# A minibinder against photoactive yellow protein

A surface that mixes greasy side chains, small polar groups and exposed backbone poses a problem of balance. A binder gains by covering the nonpolar parts, but pays for any polar group it buries without a partner. The target here, photoactive yellow protein from Acidithiobacillaceae, offered such a surface.

Target sequence: MLANTFVADAILNNPDQINAQMADRQSFGIIALDSHAQVKIFNAAEARLSGLSVTEVLGRNFFTEVAPCTASRLFRGRFRQGIKEGSLDTHFYYTFTYRIRPISAHVHMFYDMRKSPLFFIFIDRIIQLYEDLG

Starting binder, 78 residues: MYTLEDYLNDQKKELYEYLKDSERFEEVVRAYLTNLINAIKNDPEFKVTDEEIDLIKSGLKTKEGLEKFKEYVKKKIA

Backbone model:
Amino acid sequence: MLANTFVADAILNNPDQINAQMADRQSFGIIALDSHAQVKIFNAAEARLSGLSVTEVLGRNFFTEVAPCTASRLFRGRFRQGIKEGSLDTHFYYTFTYRIRPISAHVHMFYDMRKSPLFFIFIDRIIQLYEDLG
Amino acid sequence: MYTLEDYLNDQKKELYEYLKDSERFEEVVRAYLTNLINAIKNDPEFKVTDEEIDLIKSGLKTKEGLEKFKEYVKKKIA
Repeated sequence: MLANTFVADAILNNPDQINAQMADRQSFGIIALDSHAQVKIFNAAEARLSGLSVTEVLGRNFFTEVAPCTASRLFRGRFRQGIKEGSLDTHFYYTFTYRIRPISAHVHMFYDMRKSPLFFIFIDRIIQLYEDLG
Repeated sequence: MYTLEDYLNDQKKELYEYLKDSERFEEVVRAYLTNLINAIKNDPEFKVTDEEIDLIKSGLKTKEGLEKFKEYVKKKIA
């Protein structure tokens, strides 16, 4: 029970009901990928955050064509492991290097192959500086 | 096991592109340092030496540290 993210439990409990129309009503970014990392959903909030349009990104590989800054174990590795295991529910901070300028965000990754074929990446922009190592 | 060199190698193509614009490169390097700090804190399989930790930390704290990390990156992706 991880109730302290920006993504409501009703959304996480019903991933089969997440489609482009529903995603466009949310205030945070929603990206949905198939198991080959091709973009299936890229909502309006994410388009504003990234500066990319949905028509630019649909059908493209997220890690190699849309957000190559995520093509490493630190981000893509979580996707690959979640697909391999059939499930993932985790959240972390990440700074994206999109075309215009870096964007820091709270990222929530969610996947449950029994409920949906899509891997979801939820993105909420933050302004906070990351803490130093202790 | 995943090292700092592994991370830079995974990002090599992107880092090469940013070298063409020094202001853009510096902006991107700051983002990479932020992600590395989070990885050190949160990913137990991410292995860095004490020297690498000092390099990363100084890169976010001082201008001299940032320039040192920028040069380190340039050497590693060359």

The binder's first helix lay along the target's Pro68 to Leu74. Its second crossed the target strand bearing Tyr93 to Thr95 and reached toward Tyr130 and Leu133. All structures and effects on binding were computed, and none was measured. Each variant was made from the best design so far and compared with it. Swaps always refer to the binder.

## The contact with the target's Leu133

The first variant, I37L, replaced an isoleucine in the second helix that rested on the target's Leu133. Computed binding went down sharply. The variant had no reliable placement on the target, and the contacts did not explain why so conservative a swap cost so much.

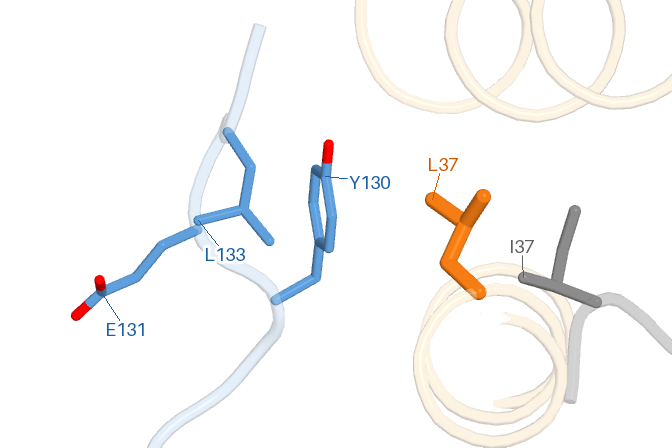
I37L near the target's Tyr130, Glu131 and Leu133, with the old side chain in gray, the new one in orange and target residues in blue. In every panel, a dashed line is a polar contact in that particular model; a bond that most other predictions lack is treated as absent in the text.

In K41Q+I53L+K57E, all three original residues bordered the target's Leu133: Lys57 lay against it, while Lys41 and Ile53 only grazed it. This variant was predicted to bind worse. None of the replacements held a steady contact, so thinner cover over the leucine may have been responsible.

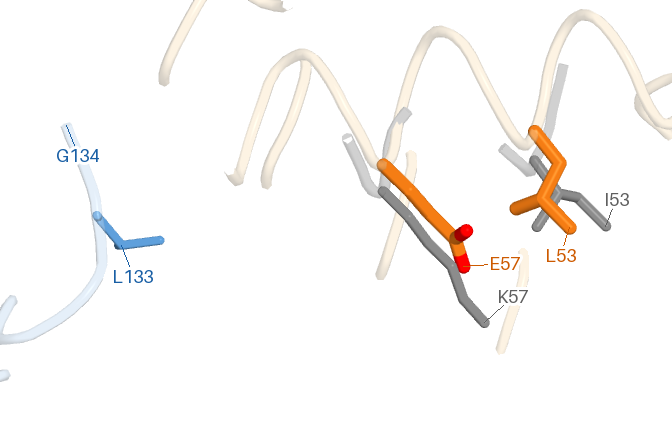
K57E and I53L beside the target's Leu133 and Gly134.

## The first helix and the central strand

Y7F+Q11L+D43P altered Tyr7, which lay on the target's Ser72 and Leu74; Gln11, which touched Cys69 and hydrogen-bonded to the backbone of Pro68 and Ala71; and Asp43, which formed a salt bridge with Arg73. The variant came out ahead in the prediction and became the best design so far. Phe7 kept the tyrosine's contacts, Leu11 settled against Cys69, Ala71 and Ser72, and Pro43 made no lasting contact. The binder's Glu14 also gained a hydrogen bond to the target's Thr97. Nonpolar packing may have outweighed the lost polar bonds, though no single swap could be credited.

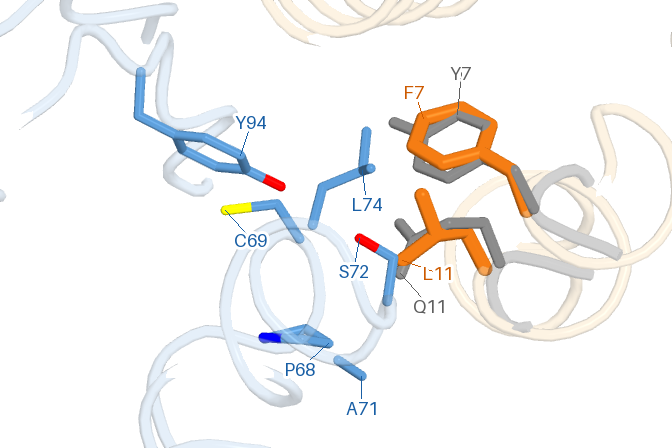
Q11L and Y7F against the target's Pro68, Cys69, Ala71, Ser72 and Leu74.

Next came R24K+N35Y+F46I. Arg24 had hydrogen-bonded to the target's backbone at Arg99 and Ile100, and Phe46 had brushed Leu74. Asn35 had lain on Tyr94 and Thr95, bonding to the latter's backbone. The modelled interface deteriorated severely, leaving no dependable pose. One plausible cause was that a bulky tyrosine could not reproduce the short amide's bond to the strand.

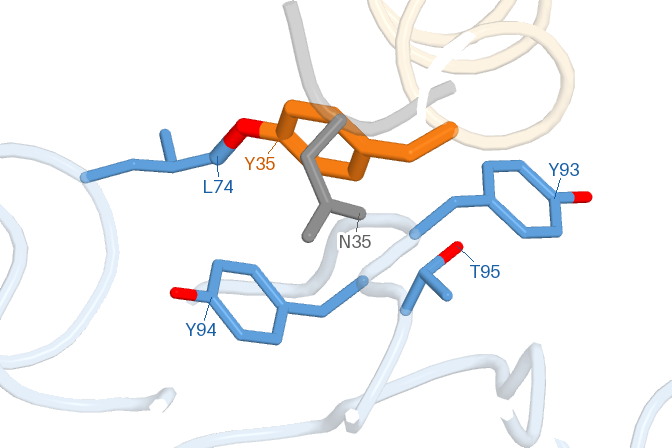
N35Y beside the target's Leu74, Tyr93, Tyr94 and Thr95.

Y2S changed only Tyr2, which covered the target's Arg73 and Leu74 and hydrogen-bonded to the Arg73 backbone. Predicted binding was far worse. Ser2 made no steady contact, and although the binder's Asp6, Asp10 and Phe46 picked up contacts with the same loop, they did not compensate. Serine kept a hydroxyl but presumably lacked the reach and broad face of the ring.

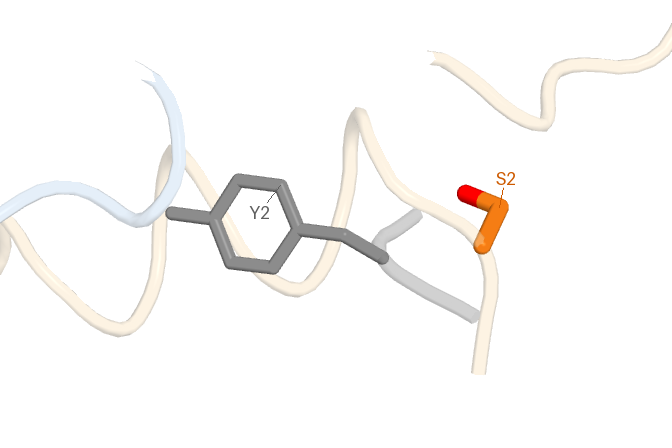
Y2S, with the earlier binder laid onto the new pose and no target residue near enough to be drawn.

## The face of the second helix

T34I replaced a threonine that touched the target's Gln128. Computed binding went up, and the swap was carried forward. Ile34 kept that contact and also reached Leu133. Isoleucine branches at the same carbon as threonine but is longer and wholly nonpolar, which probably suited the neighboring leucine.

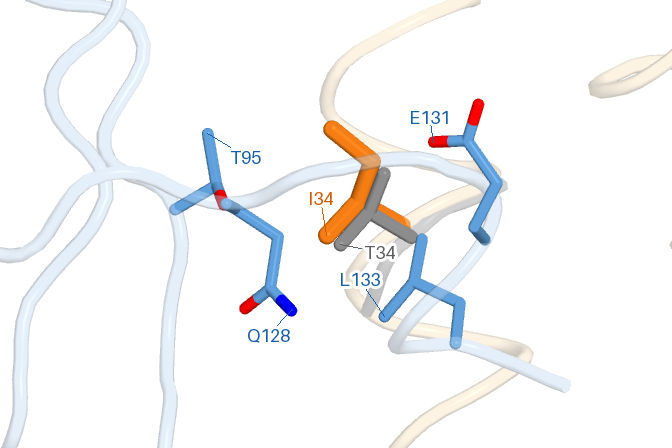
T34I among the target's Thr95, Gln128, Glu131 and Leu133.

In E27N+A31L+I34L, the old residues had touched the target's Pro102 (Glu27), Thr95 (Ala31), and Gln128 and Leu133 (Ile34). The result was greatly inferior by the score. Asn27 lost contact, Leu34 traded Leu133 for Tyr130, and Leu31 spread over Thr95, Thr97 and Pro102. The binder's Val28 meanwhile left Thr97, suggesting that bulk at position 31 had shifted the helix.

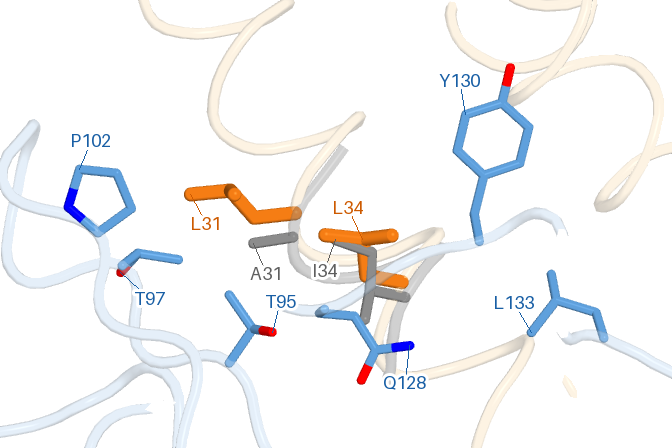
A31L and I34L with the target's Thr95, Thr97, Pro102, Gln128, Tyr130 and Leu133.

V28L+I34Y+A39K enlarged three residues: Val28 on the target's Thr97, Ile34 on Gln128 and Leu133, and Ala39 on Leu74. It fell far behind in the prediction and found no convincing docked position. Crowding was a likely cause, as was placing a charge beside Leu74.

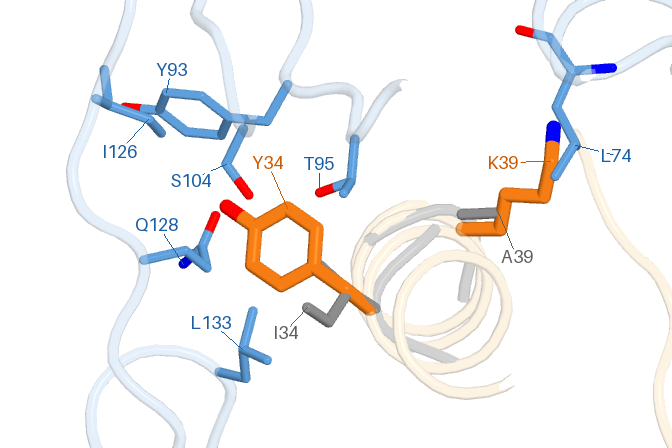
I34Y and A39K, laid onto the earlier design's pose, near the target's Leu74, Thr95, Gln128 and Leu133.

A31K+N35D+K41Y involved Ala31 and Asn35, both on the target's Thr95, and Lys41, which by now hydrogen-bonded to the backbone of Asp132 and Leu133. Computed binding went down steeply, and no trustworthy complex emerged. Burying two new charges against the strand could have been costly, and aspartate lacks asparagine's hydrogen-bond donor.

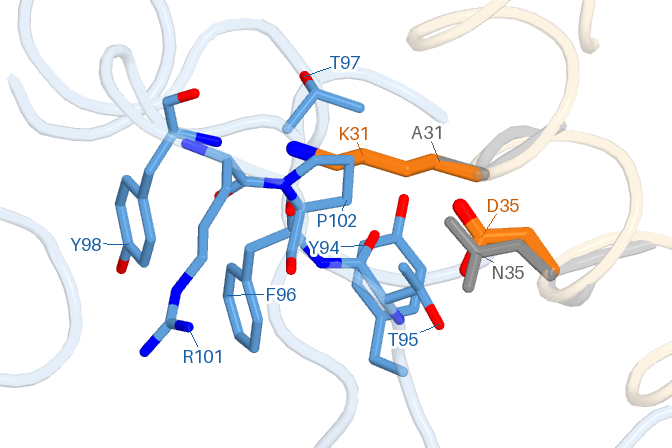
N35D and A31K, laid onto the earlier design's pose, along the target's Tyr94 to Tyr98 and Pro102.

## The flanks and the surroundings of the target's Tyr93

Y2W+D10L+K41N acted on both flanks. Tyr2 had held the target's Arg73 and Leu74, Asp10 had touched Ser72, and Lys41 had bonded to the backbone of Asp132 and Leu133. The variant was predicted to bind much worse, with its placement unresolved. Tryptophan may not have matched the tyrosine's geometry, and asparagine was probably too short to stand in for lysine.

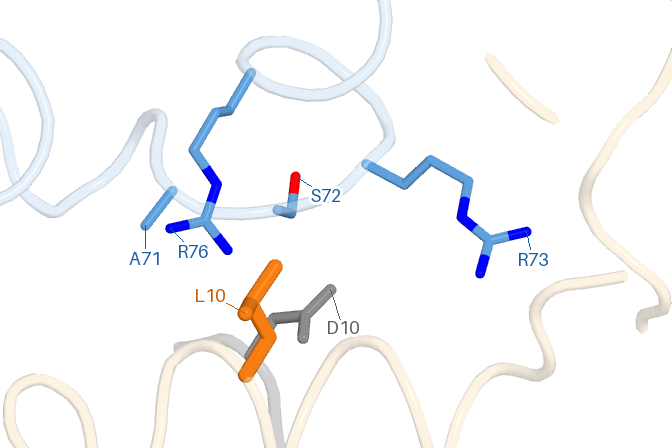
D10L, laid onto the earlier design's pose, near the target's Ala71, Ser72, Arg73 and Arg76.

A31Y+N38Y+L60E replaced Ala31 on the target's Thr95, Leu60 on Tyr130, and Asn38, which only skimmed Tyr93, Gln128 and Leu133. The modelled interface deteriorated greatly. Tyr38 reached Tyr93 and Tyr94, and Tyr31 covered Thr95, Thr97 and Pro102, but the binder's Val28 again lost Thr97. Glu60 sat near the target's Asp132. Crowding and repulsion between like charges may both have contributed.

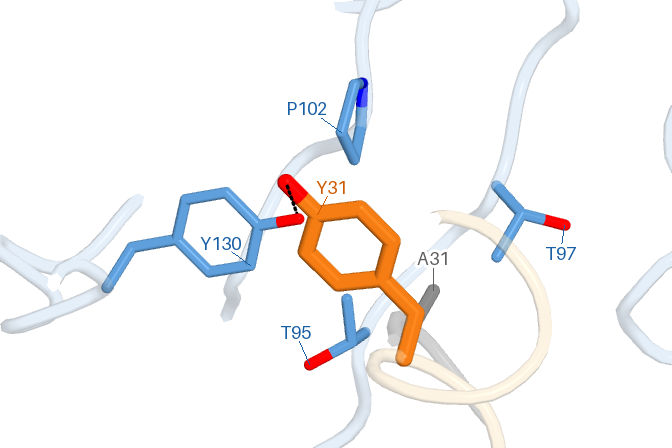
A31Y with the target's Thr95, Thr97, Pro102 and Tyr130.

I37L+N38H+K75E changed Ile37, on the target's Leu133, the loosely engaged Asn38, and Lys75, which had no steady contact. It was superior by the score and became the best design so far. Leu37 stayed on Leu133, and Glu75 remained clear of the target. His38 lay against Tyr93 and Leu133 and hydrogen-bonded to Gln128. A ring that could both pack and bond was the likeliest benefit, although it was not tested alone. I37L, so damaging by itself in the starting design, was tolerated in this setting.

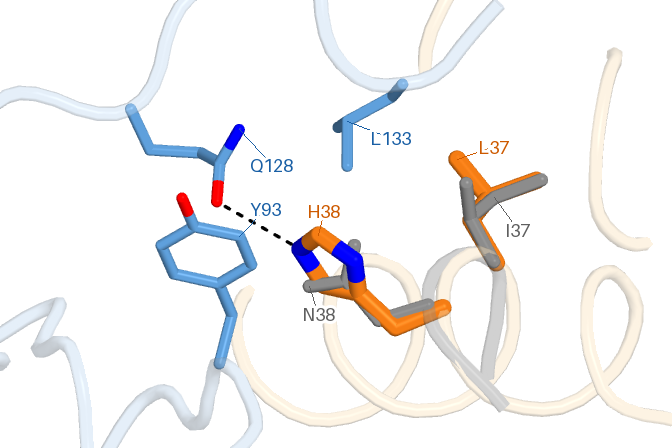
N38H and I37L beside the target's Tyr93, Gln128 and Leu133.

F7Y+Y16K+H38Y exchanged Phe7, on the target's Ser72 and Leu74; Tyr16, which lacked a steady contact; and His38, with its packing and its bond to Gln128. Computed binding went down. Tyr7 touched the same residues as before, and Lys16 gained no partner. Tyr38 still met Tyr93 and Leu133 but made no bond to Gln128, and the binder's Ile34 slipped off Leu133. The larger ring may have fitted less well.

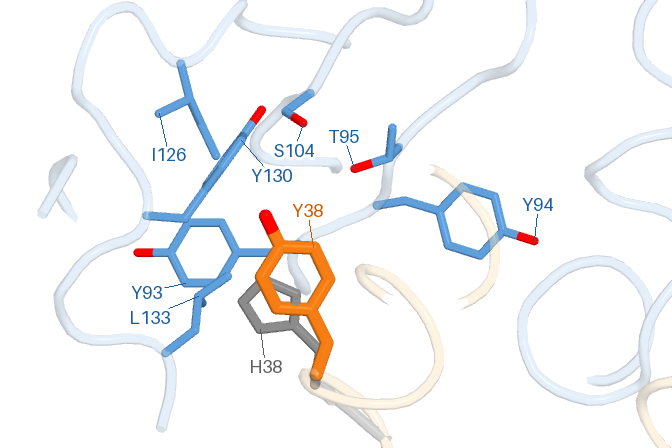
H38Y among the target's Tyr93, Tyr94, Thr95, Tyr130 and Leu133.

## The packing of both helices

L11Q+L37I+H38F altered Leu11, on the target's Cys69, Ala71 and Ser72, together with Leu37 and His38 beside Leu133. It came out behind in the prediction. Gln11 hydrogen-bonded to the backbone of Pro68 and Ser72. Phe38 touched Tyr93 and Leu129 but could not bond to Gln128, and neither it nor Ile37 held Leu133. The binder's Lys41 also lost its bond to that leucine's backbone, so the new bonds apparently failed to offset a loosened flank.

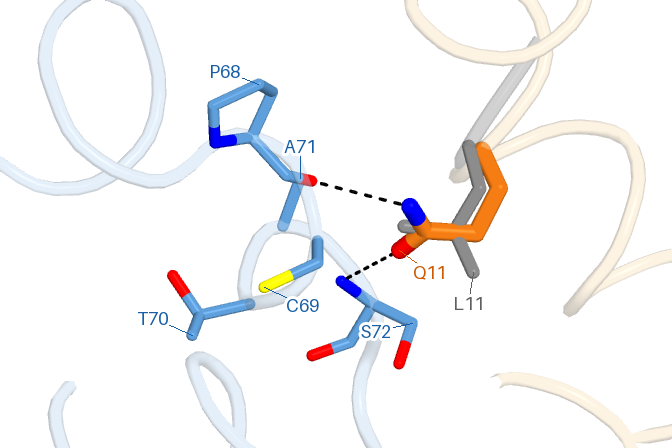
L11Q against the target's Pro68 to Ser72.

In K13M+E14A+I34A, Lys13 had only grazed the target's Thr64. Glu14 had spanned Pro68, Cys69 and Thr97, hydrogen-bonding to the threonine, while Ile34 had touched Thr95, Gln128 and Leu133. Predicted binding was far worse, and the binder had no well-defined position. The two alanines probably left gaps beneath both helices.

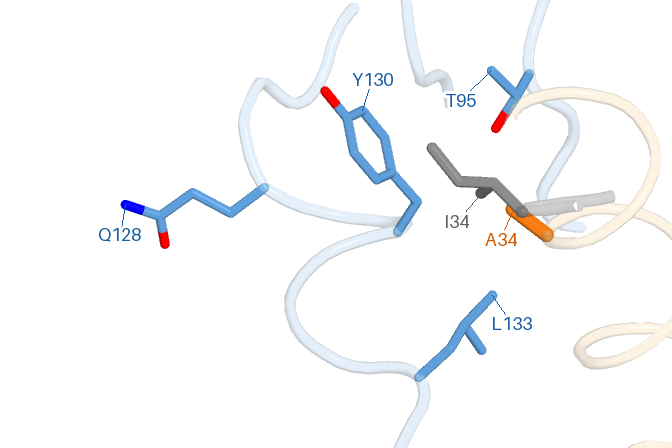
I34A near the target's Thr95, Gln128, Tyr130 and Leu133.

Y2D+L11V+N35L replaced Tyr2 at the target's Arg73 and Leu74, Leu11 at Cys69, Ala71 and Ser72, and Asn35 at Tyr94 and Thr95. This combination was heavily inferior by the score and gave no credible pose. Aspartate and leucine may have been unable to keep the backbone hydrogen bonds, and valine offered less reach.

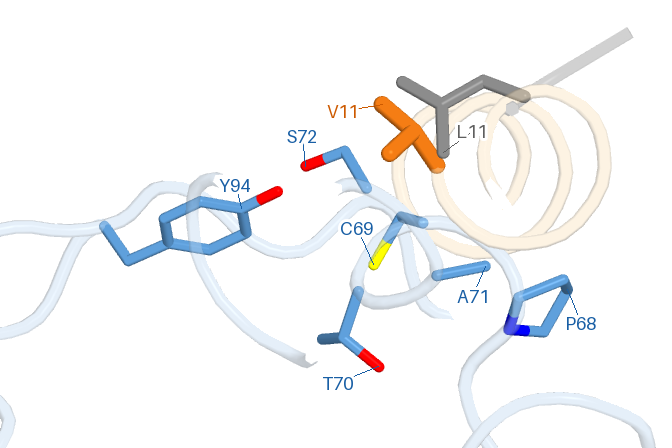
L11V, laid onto the earlier design's pose, near the target's Pro68 to Ser72 and Tyr94.

L11M+I34T+H38N changed Leu11, on the target's Cys69, Ala71 and Ser72, and returned Ile34 and His38, both touching Gln128 and Leu133, to their starting identities. Computed binding went down by a wide margin. Met11 missed Ala71, Thr34 touched only Tyr130, and Asn38 kept only Leu133. Each replacement engaged less of the target, which plausibly explained the decline.

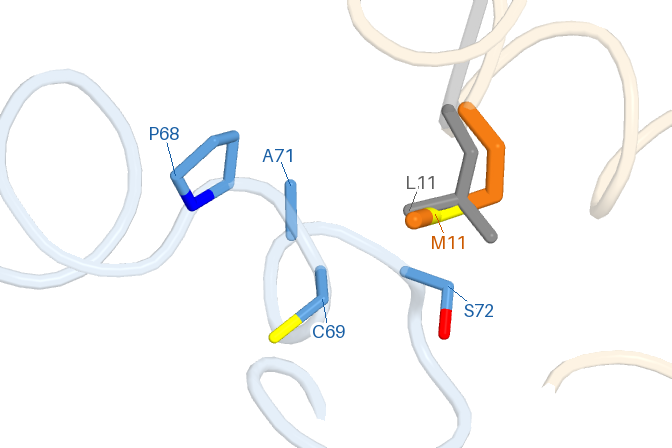
L11M beside the target's Pro68, Cys69, Ala71 and Ser72.

M1W+D10Q+L60I involved Met1, in glancing contact with the target's Arg73; Asp10, on Ser72; and Leu60, on Tyr130. The variant finished far behind in the prediction, without a reliable pose. Aspartate's charge may have helped near the target's Arg73 and Arg76, but the contacts did not establish a cause.

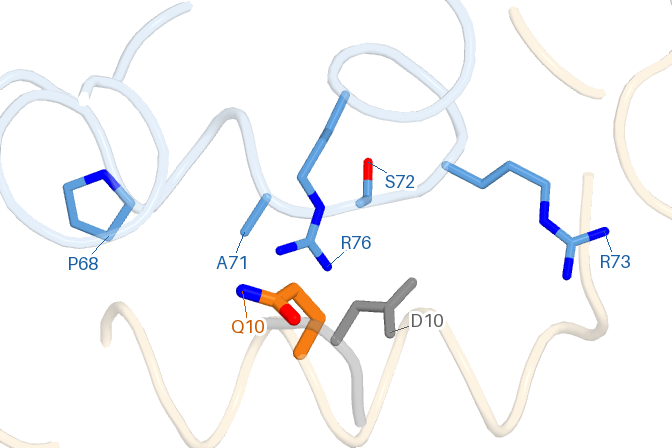
D10Q, laid onto the earlier design's pose, near the target's Ala71, Ser72, Arg73 and Arg76.

## What the site favored

The best design overall carried Y7F+Q11L+T34I+I37L+N38H+D43P+K75E. It was predicted to bind far better than the starting design, and its interface was modelled with confidence.

Final sequence: MYTLEDFLNDLKKELYEYLKDSERFEEVVRAYLINLLHAIKNPPEFKVTDEEIDLIKSGLKTKEGLEKFKEYVKEKIA

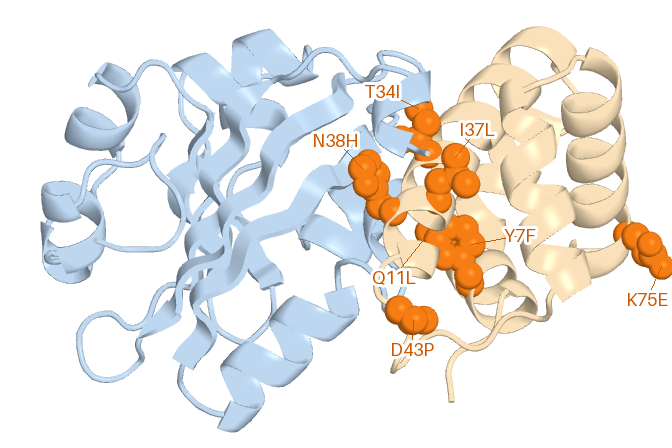
The final complex, with the target in pale blue, the binder in pale orange and the side chains that differ from the start as orange spheres.

Along the target's Pro68 to Leu74, the predictions favored a binder with tyrosine at position 2 to pack and bond to backbone, nonpolar Phe7 and Leu11, and acidic Asp10 and Glu14, the last bridging to the target's Thr97. Over the central strand they favored compact side chains: Val28, Ala31, Ala39 beside the target's Leu74, and Asn35 with its bond to the Thr95 backbone.

Around the target's Leu133, they favored nonpolar cover from Ile34 and Leu37, a His38 that also bonded to the target's Gln128, and a Lys41 long enough to reach the backbone. The binder's Leu60 covered the target's Tyr130. The evidence was most direct for Tyr2 and Ile34, which single swaps tested. The other preferences rested mainly on combinations, and the value of Leu37 depended on its setting.

The predictions argued against bulk or charge at binder position 31, an acid at position 60 near the target's Asp132, and swaps that gave up the hydrogen bonds of Tyr2, Asn35, His38 or Lys41. They favored close nonpolar fit, with polar groups placed where the target could pair with them.